# Mutating a nanobody against phosphoheptose isomerase

## The starting design and how it sat

The starting design was a nanobody (VHH) of 119 residues, modelled against a patch of helices and loops on phosphoheptose isomerase. Every structure and binding effect described here was computed, not measured.

Target sequence: MMLEKIQNSFTESIQLQIAATELLPAKLEQAAKQMQGCLLRGNKIIVCGHGRSYGNAQLLVSHLLHQYEMARPTLYAVQLDLTGTVAGVAVQRNEFDLLYQKQLQAVYREGDIFVCFSPLGNEEAVLNAIHFAKGEGLDIIVFTSNLNEHTQGLLDEEDIEIAIPSMNEARVIEGHLFCVNLLCELVDHLLFS

Starting nanobody: QLQLVESGGGLVQPGGSLRLSCEASGSSISDYAAAWYRQAPGKQRELVAWITIGGKTIYADSVKGRFTISRDNAKNTVYLQMNSLRPEDTAIYYCAAVGEDELMGNMHWGKGTPVTVSS

In silico complex, binder last:
């Protein structure tokens, strides 16, 4: 029973990666090239991770600021905050759905890229930030899943959705983490190797 | 402190060639990734070519096959060879560089060298 549950979880992860090798490579290459272009323009990568994805957003920014294996310049990345007083005041004012949009509005410049993680794909705070970013002409990279398609209507041809082929949020978050690590390796390769 | 001085710009006919030079002083260019950017009147500055410390190169699509970036660390100089020039290549060309301890969004810049492509 427990051993079978554990083995089934490994099987689920393996099956996800097999499906991902057919669906994600072109999207990841496109994302790496967009990030390369952004950084070469002198623009920044603005990262948002909603809920449980705050950690993946932190890791993406951390990898862009520091790479373990090579010396290279600090890459221009910042994270939008989900914690502390900024979140508390947003809740107090019934403006939590504007949390990321207001922060994005305060920090963006023309030519920046907005990268966001929304495993469920339907969180109003993320959708509002994407809508604002598109209105300001920012390119979007959004990490989603098979759980819904709400973000697709907000994206144009230059935007990139990286949808993990799973309906299990845990597997989706793990799939996003894999993509974060790989994307950073690709960006370093494109700029410095 | 790294200083960058561009030279080699000028007036050239369509189909012609120019070679831009960027001389570095104050530090060794060998410690820097280097690039050429350009800015046409009324347009945003755009990347033309990028070269890593190890010598790998990246080009804007609009110049691939026509322009070549190179570095000569012994002369402390970065070059841009521009062939098959077009009127659309008319711009001020800037040399830029960034070191491994610096922020990529805050590069060192030269003052620029103008290039005009016209009959």
């Amino acid at each position: 029973m427990m051993l079978e549950k554990i083995q089934n979880s490994f099987t689920e992860s393996i099956q996800l990666q097999i499906a991902a090798t057919e669906l994600l490579p072109a999207k990841l290459e496109q994302a790496a090239k967009q990030m390369q272009g952004c950084l070469l323009r002198g623009n920044k990568i603005i990262v948002c991770g909603h809920g449980r994805s705050y950690g993946n957003a932190q890791l993406l920014v951390s990898h862009l600021l520091h790479q373990y294996e090579m010396a290279r310049p600090t890459l221009y990345a910042v994270q939008l905050d989900l914690t502390g007083t900024v979140a508390g005041v947003a809740v107090q004012r019934n403006e939590f759905d504007l949390l990321y949009q207001k922060q994005l509005q305060a920090v963006y410049r023309e030519g920046d890229i907005f990268v966001c993680f929304s495993p469920l794909g339907n969180e109003e705070a993320v959708l509002n930030a994407i809508h604002f970013a598109k209105g300001e002409g920012l390119d979007i990279i959004v990490f989603t899943s098979n759980l819904n398609e709400h973000t697709q209507g907000l994206l144009d041809e230059e935007d990139i959705e990286i949808a993990i082929p799973s309906m299990n949020e845990a597997r989706v978050i793990e799939g996003h983490l894999f993509c974060v690590n790989l994307l950073c390796e690709l960006v370093d390769h494109l700029l410095f190797s | 402190q790294l200083q960058l001085v561009e030279s080699g710009g000028g007036l050239v006919q369509p189909g012609g060639s120019l070679r831009l030079s960027c001389e570095a002083s104050g530090s060794s260019i060998s410690d820097y990734a280097a690039a050429w950017y350009r800015q046409a009147p009324g347009k945003q500055r755009e990347l033309v070519a990028w070269i890593t410390i190890g010598g790998k190169t990246i080009y804007a699509d609009s110049v691939k096959g026509r322009f070549t970036i190179s570095r000569d660390n012994a002369k402390n100089t970065v070059y841009l060879q521009m062939n098959s020039l077009r009127p659309e290549d008319t711009a001020i060309y800037y040399c830029a560089a960034v070191g491994e301890d610096e922020l990529m969004g805050n590069m060192h810049w030269g003052k620029g060298t103008p290039v005009t492509v016209s009959s």

Residues are numbered sequentially along each chain, with no antibody numbering scheme.

The nanobody's framework and CDR2 met the helical part of the site. Framework residues Tyr37 and Leu47 rested against target Leu40, and Tyr37 also hydrogen-bonded to its backbone. In CDR2, Trp50 lay against target Leu40 and Phe192 and made a hydrogen bond to the backbone of target Leu191. Nearby, binder Thr52 touched target Phe192, and binder Lys56 touched the target's last residue, Ser193.

CDR3 followed a target loop, with Val98 on target Pro73, Glu100 on target Ala71 and Arg72, and Leu103 on target Thr74. The backbones of binder Glu102 and Met104 hydrogen-bonded to the backbone of Thr74, while Met104 nestled among target Leu39, Leu40, Leu75 and Leu191.

Each trial made one mutation in the running best, initially this design, and was judged against it.

## Trial 1: K56Y

Introducing K56Y gave a large decline in predicted binding. Lys56 in CDR2 had leaned on target Ser193, whereas the tyrosine variant could not be placed reliably. A flexible, positive side chain may suit the end of the target chain better than a rigid ring. The starting design remained the running best.

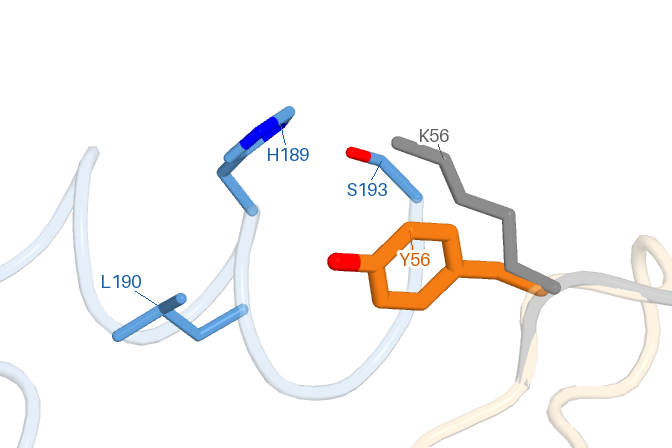
K56Y laid onto the earlier design's pose, with the old side chain in gray, the new one in orange, and target His189, Leu190 and Ser193 in blue. In every panel, a dashed line is a polar contact in that particular model; a bond that most other predictions lack is treated as absent in the text.

## Trial 2: E100P

The E100P mutant looked like an improvement in the predictions. Proline at this CDR3 position lay against target Ala71 and Arg72, just as glutamate had, so new partners did not explain the gain. Proline restricts the backbone and may have steadied the loop in a suitable shape. E100P was carried forward.

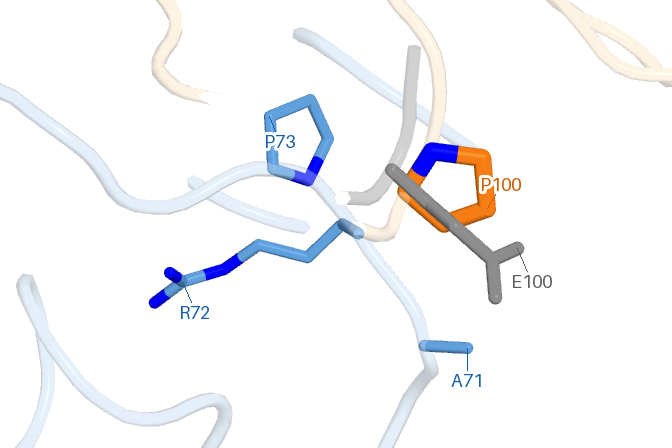
E100P beside target Ala71, Arg72 and Pro73.

## Trial 3: G99F

With G99F, interaction with the target was predicted to be strongly disfavoured. Gly99 in CDR3 had only grazed target Pro73, and with phenylalanine no dependable bound arrangement emerged. Glycine allows backbone angles that other residues resist, so the cost may have lain in loop shape. The mutation was dropped.

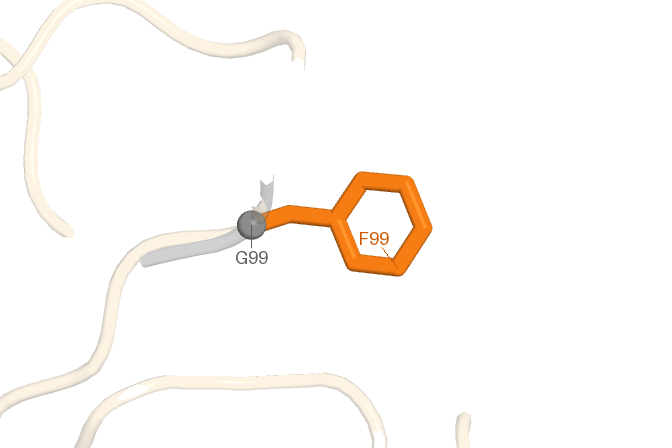
G99F, with no target residue near enough to be drawn.

## Trial 4: P100Y

As far as modelled binding went, P100Y was detrimental. Binder Pro100 had rested on target Ala71 and Arg72, but the tyrosine variant's placement was uncertain. Tyrosine offered more surface while presumably giving up proline's restraint on CDR3. Proline stayed.

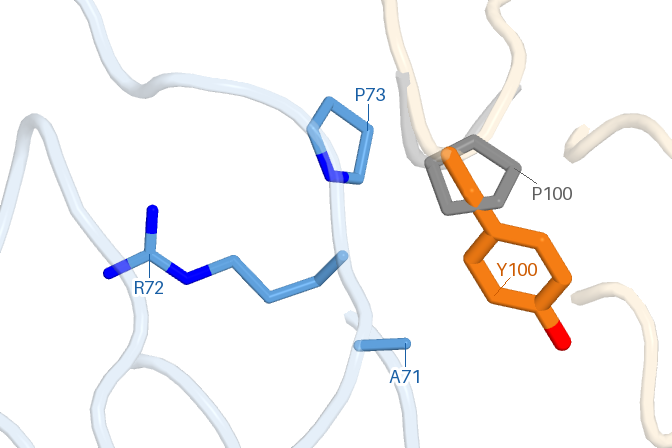
P100Y with target Ala71, Arg72 and Pro73.

## Trial 5: M107R

Consider M107R, which worsened predicted binding. Met107 in CDR3 had made no lasting contact with the target, and arginine merely brushed target Leu39, Leu40, Arg41 and Gly42. Bringing a positive charge near leucines and another arginine may have cost more than such light contact repaid. Methionine was kept.

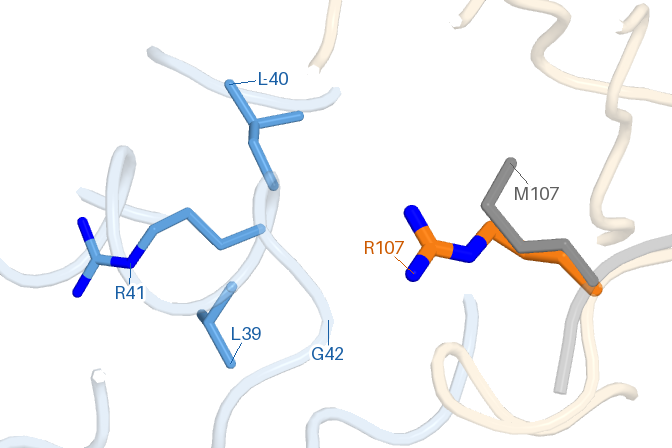
M107R near target Leu39, Leu40, Arg41 and Gly42.

## Trial 6: G99L

The computed effect of G99L was a sharp reduction in target engagement relative to the running best. Binder Gly99 had skimmed target Pro73, and the leucine variant found no convincing fit. An aliphatic side chain thus fared much like an aromatic one, again suggesting that the loop needed glycine's small size or freedom. The running best was unchanged.

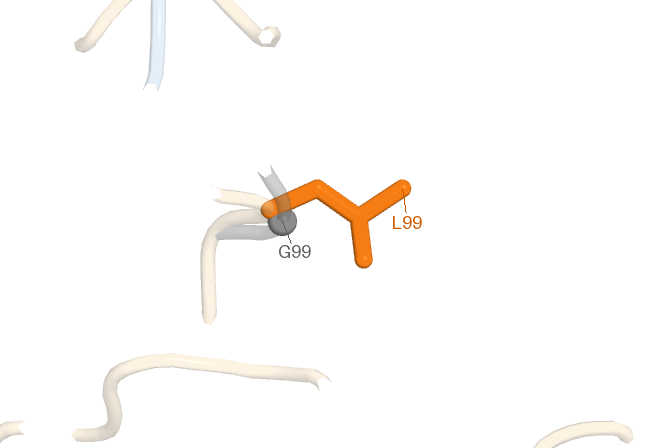
G99L laid onto the earlier design's pose, with no target residue close enough to show.

## Trial 7: I58S

Introducing I58S brought a steep decline in predicted binding. Ile58 in CDR2 had made only glancing contact with target Gln36, Leu40 and Leu190, yet the serine variant had no trustworthy position on the target. Isoleucine may have sheltered the edge of this hydrophobic patch or supported CDR2 itself, jobs that a small polar residue would do poorly. Serine was not retained.

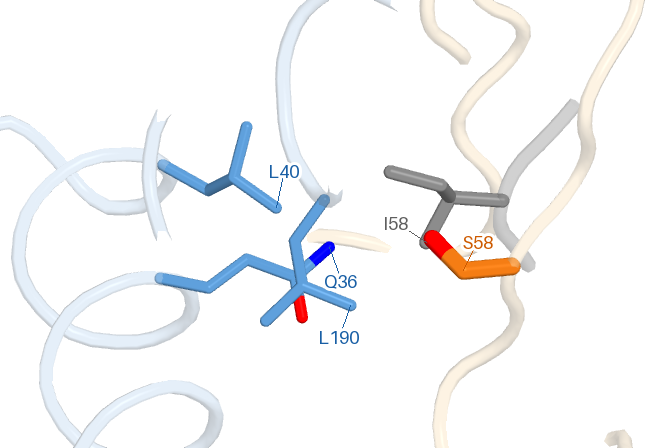
I58S with target Gln36, Leu40 and Leu190.

## Trial 8: I58W

The I58W mutant looked like a long step backward in modelled binding. The light contacts of binder Ile58 with target Gln36, Leu40 and Leu190 gave way to an uncertain complex. Since both a small polar residue and a large aromatic one fared badly, the position probably called for a hydrophobic side chain of moderate size. Isoleucine stayed.

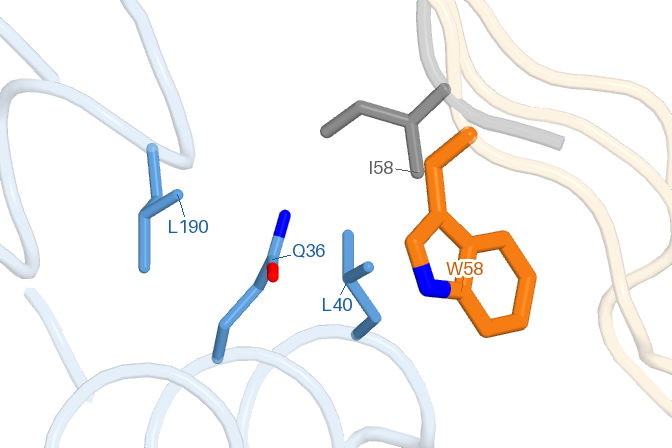
I58W beside target Gln36, Leu40 and Leu190.

## Trial 9: P100F

With P100F, the computed interaction was disfavoured. Phenylalanine still lay against target Ala71 and Arg72, as binder Pro100 had, so the contacts alone did not account for the loss. The result fitted the idea that proline contributed through backbone shape, and the mutation was discarded.

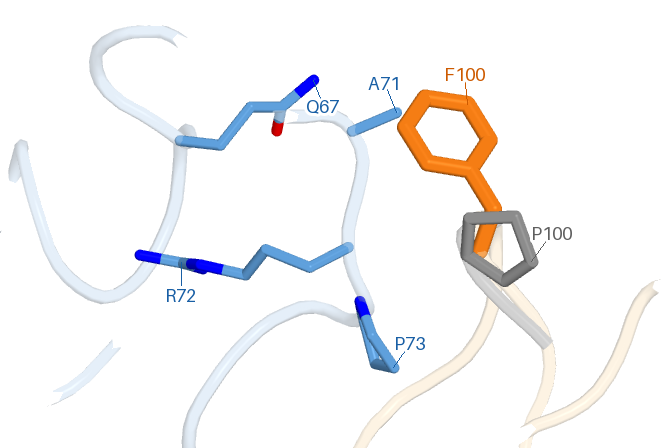
P100F among target Gln67, Ala71, Arg72 and Pro73.

## Trial 10: P100L

For predicted binding to the target, P100L was detrimental. Where binder Pro100 had met target Ala71 and Arg72, no contacts could be assigned to leucine with confidence. Tyrosine, phenylalanine and leucine had all fallen short, suggesting that hydrophobic surface was no substitute for proline's geometry. The running best kept Pro100.

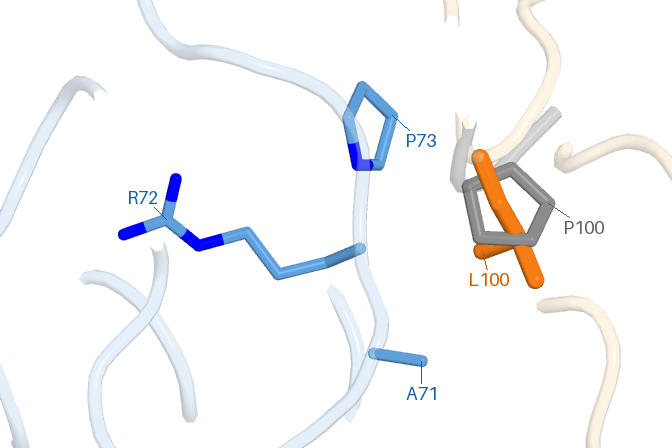
P100L next to target Ala71, Arg72 and Pro73.

## Trial 11: K56V

Consider K56V, which weakened binding in the model. In the running best, binder Lys56 hydrogen-bonded to the backbone of target His189, whereas valine only just reached target Ser193. Valine's short side chain cannot donate a hydrogen bond, which plausibly explained the decline. Lysine was retained.

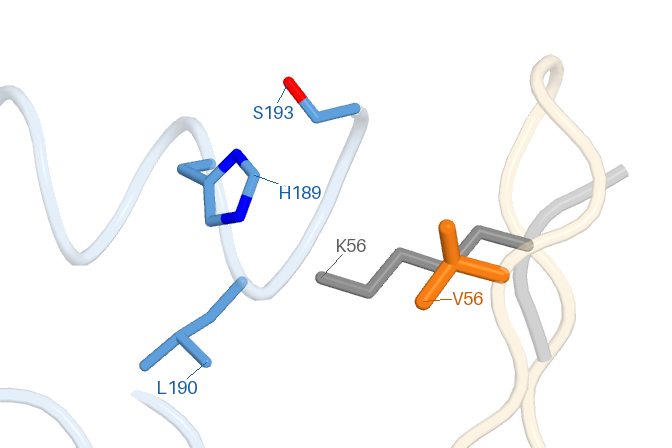
K56V with target His189, Leu190 and Ser193.

## Trial 12: W50L

The predicted effect of W50L was greatly reduced engagement compared with the running best. Trp50 in CDR2 had bridged target Leu40 and Phe192 while hydrogen-bonding to the backbone of target Leu191. The variant had no well-defined binding position, probably because leucine lacks both the broad indole face and its NH donor. Tryptophan stayed.

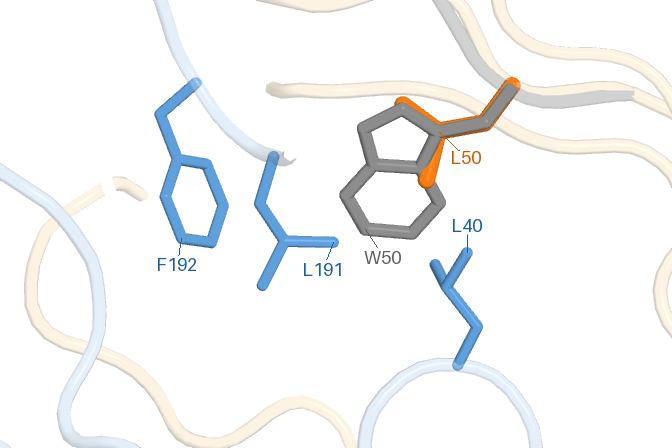
W50L laid onto the earlier design's pose, with target Leu40, Leu191 and Phe192.

## Trial 13: A33Y

Introducing A33Y gave an improvement in predicted binding. Ala33 in CDR1 had lacked any consistent target contact, but tyrosine reached target Pro73 and Phe192. Aromatic rings pack well against both proline and phenylalanine, and this one may have helped by spanning the loop and helix portions of the site. A33Y joined E100P in the running best.

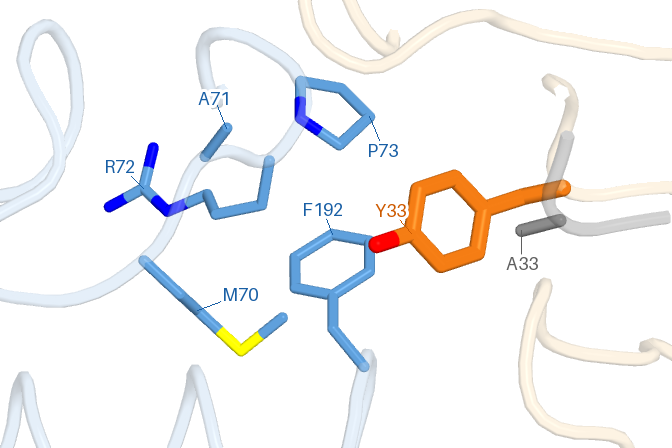
A33Y with target Met70, Ala71, Arg72, Pro73 and Phe192.

## Trial 14: G99Q

The G99Q mutant looked like a step backward in the predictions. Glutamine in CDR3 grazed target Pro73 just as glycine had, leaving the contacts uninformative. A polar replacement had now lost along with the hydrophobic ones, consistent with a backbone preference for glycine. Gly99 was kept.

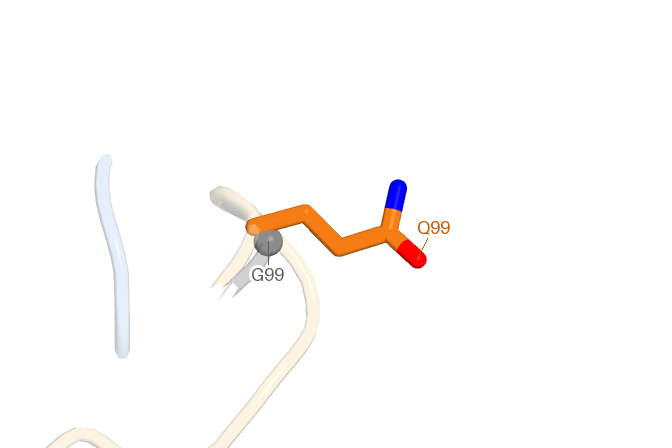
G99Q, with no target residue within drawing range.

## Trial 15: G105Y

With G105Y, interaction with the target was predicted to be favoured. Gly105 in CDR3 had no persistent partner, while tyrosine settled against target Thr74, Leu75 and Tyr76. The ring probably added packing along the loop that CDR3 already held through backbone hydrogen bonds. Unlike binder Gly99, this glycine sat where a side chain could find useful surface. G105Y was carried forward.

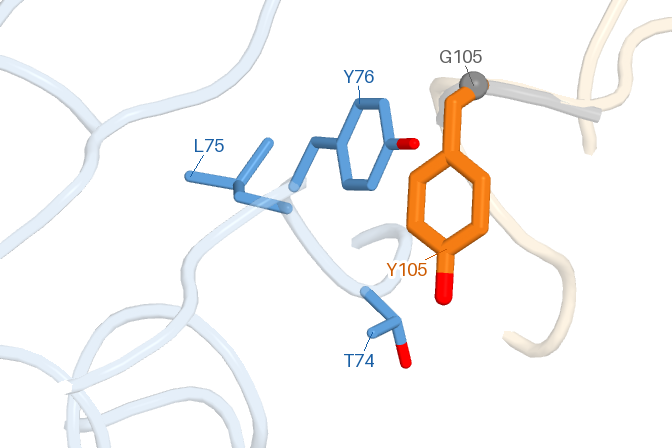
G105Y alongside target Thr74, Leu75 and Tyr76.

## Trial 16: T52L

As far as computed binding went, T52L was highly detrimental. Thr52 in CDR2 had sat against target Phe192, and the leucine variant could not be positioned with any assurance. Although leucine usually pairs well with phenylalanine, it may have been too bulky here, or CDR2 may have relied on threonine's branching and hydroxyl group. The mutation was dropped.

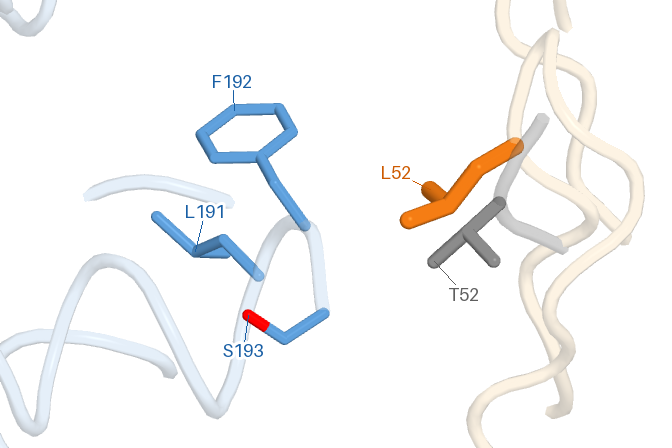
T52L near target Leu191, Phe192 and Ser193.

## The final design: A33Y, E100P and G105Y

The best design in the series combined A33Y, E100P and G105Y. It ranked far above the start in predicted binding, although confidence in its modelled interface was only moderate.

Final nanobody: QLQLVESGGGLVQPGGSLRLSCEASGSSISDYYAAWYRQAPGKQRELVAWITIGGKTIYADSVKGRFTISRDNAKNTVYLQMNSLRPEDTAIYYCAAVGPDELMYNMHWGKGTPVTVSS

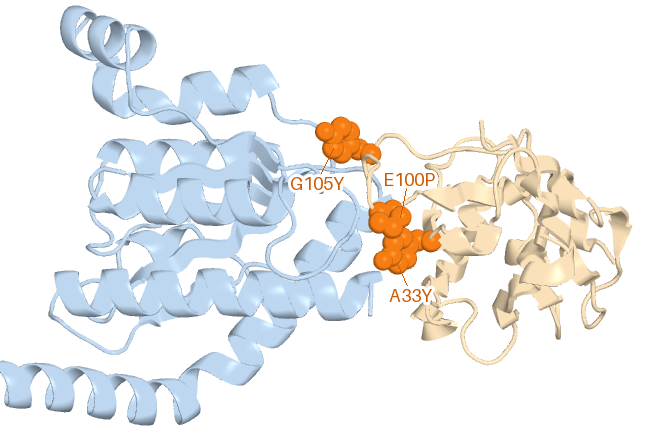
The whole final complex, with the target in pale blue, the binder in pale orange, and the side chains from A33Y, E100P and G105Y as orange spheres.

## What this target wants from a binder

The predictions favoured covering the hydrophobic surface around target Leu40 and Phe192 while hydrogen-bonding to nearby backbone. Binder Trp50 did both, supported by a compact threonine at 52, a long hydrogen-bond donor in Lys56 and a medium-sized hydrophobic residue in Ile58. Binder Tyr37 and Leu47 also covered Leu40, though neither was varied.

Along the target stretch from Ala71 to Tyr76, the predictions favoured a CDR3 with glycine at 99 and proline at 100. Binder Val98, Glu102, Leu103 and Met104 supplied packing or backbone hydrogen bonds there, with alternatives untested. Tyrosine was favoured where a small residue had left target surface within reach: at binder position 33, facing Pro73 and Phe192, and at 105, facing Thr74 to Tyr76.

The predictions argued against replacing binder Gly99, trading Pro100 for a large hydrophobic residue, or putting arginine at 107. They also disfavoured every CDR2 substitution tried, whether larger or smaller. Added bulk was favoured only where it made clear new contacts with the target.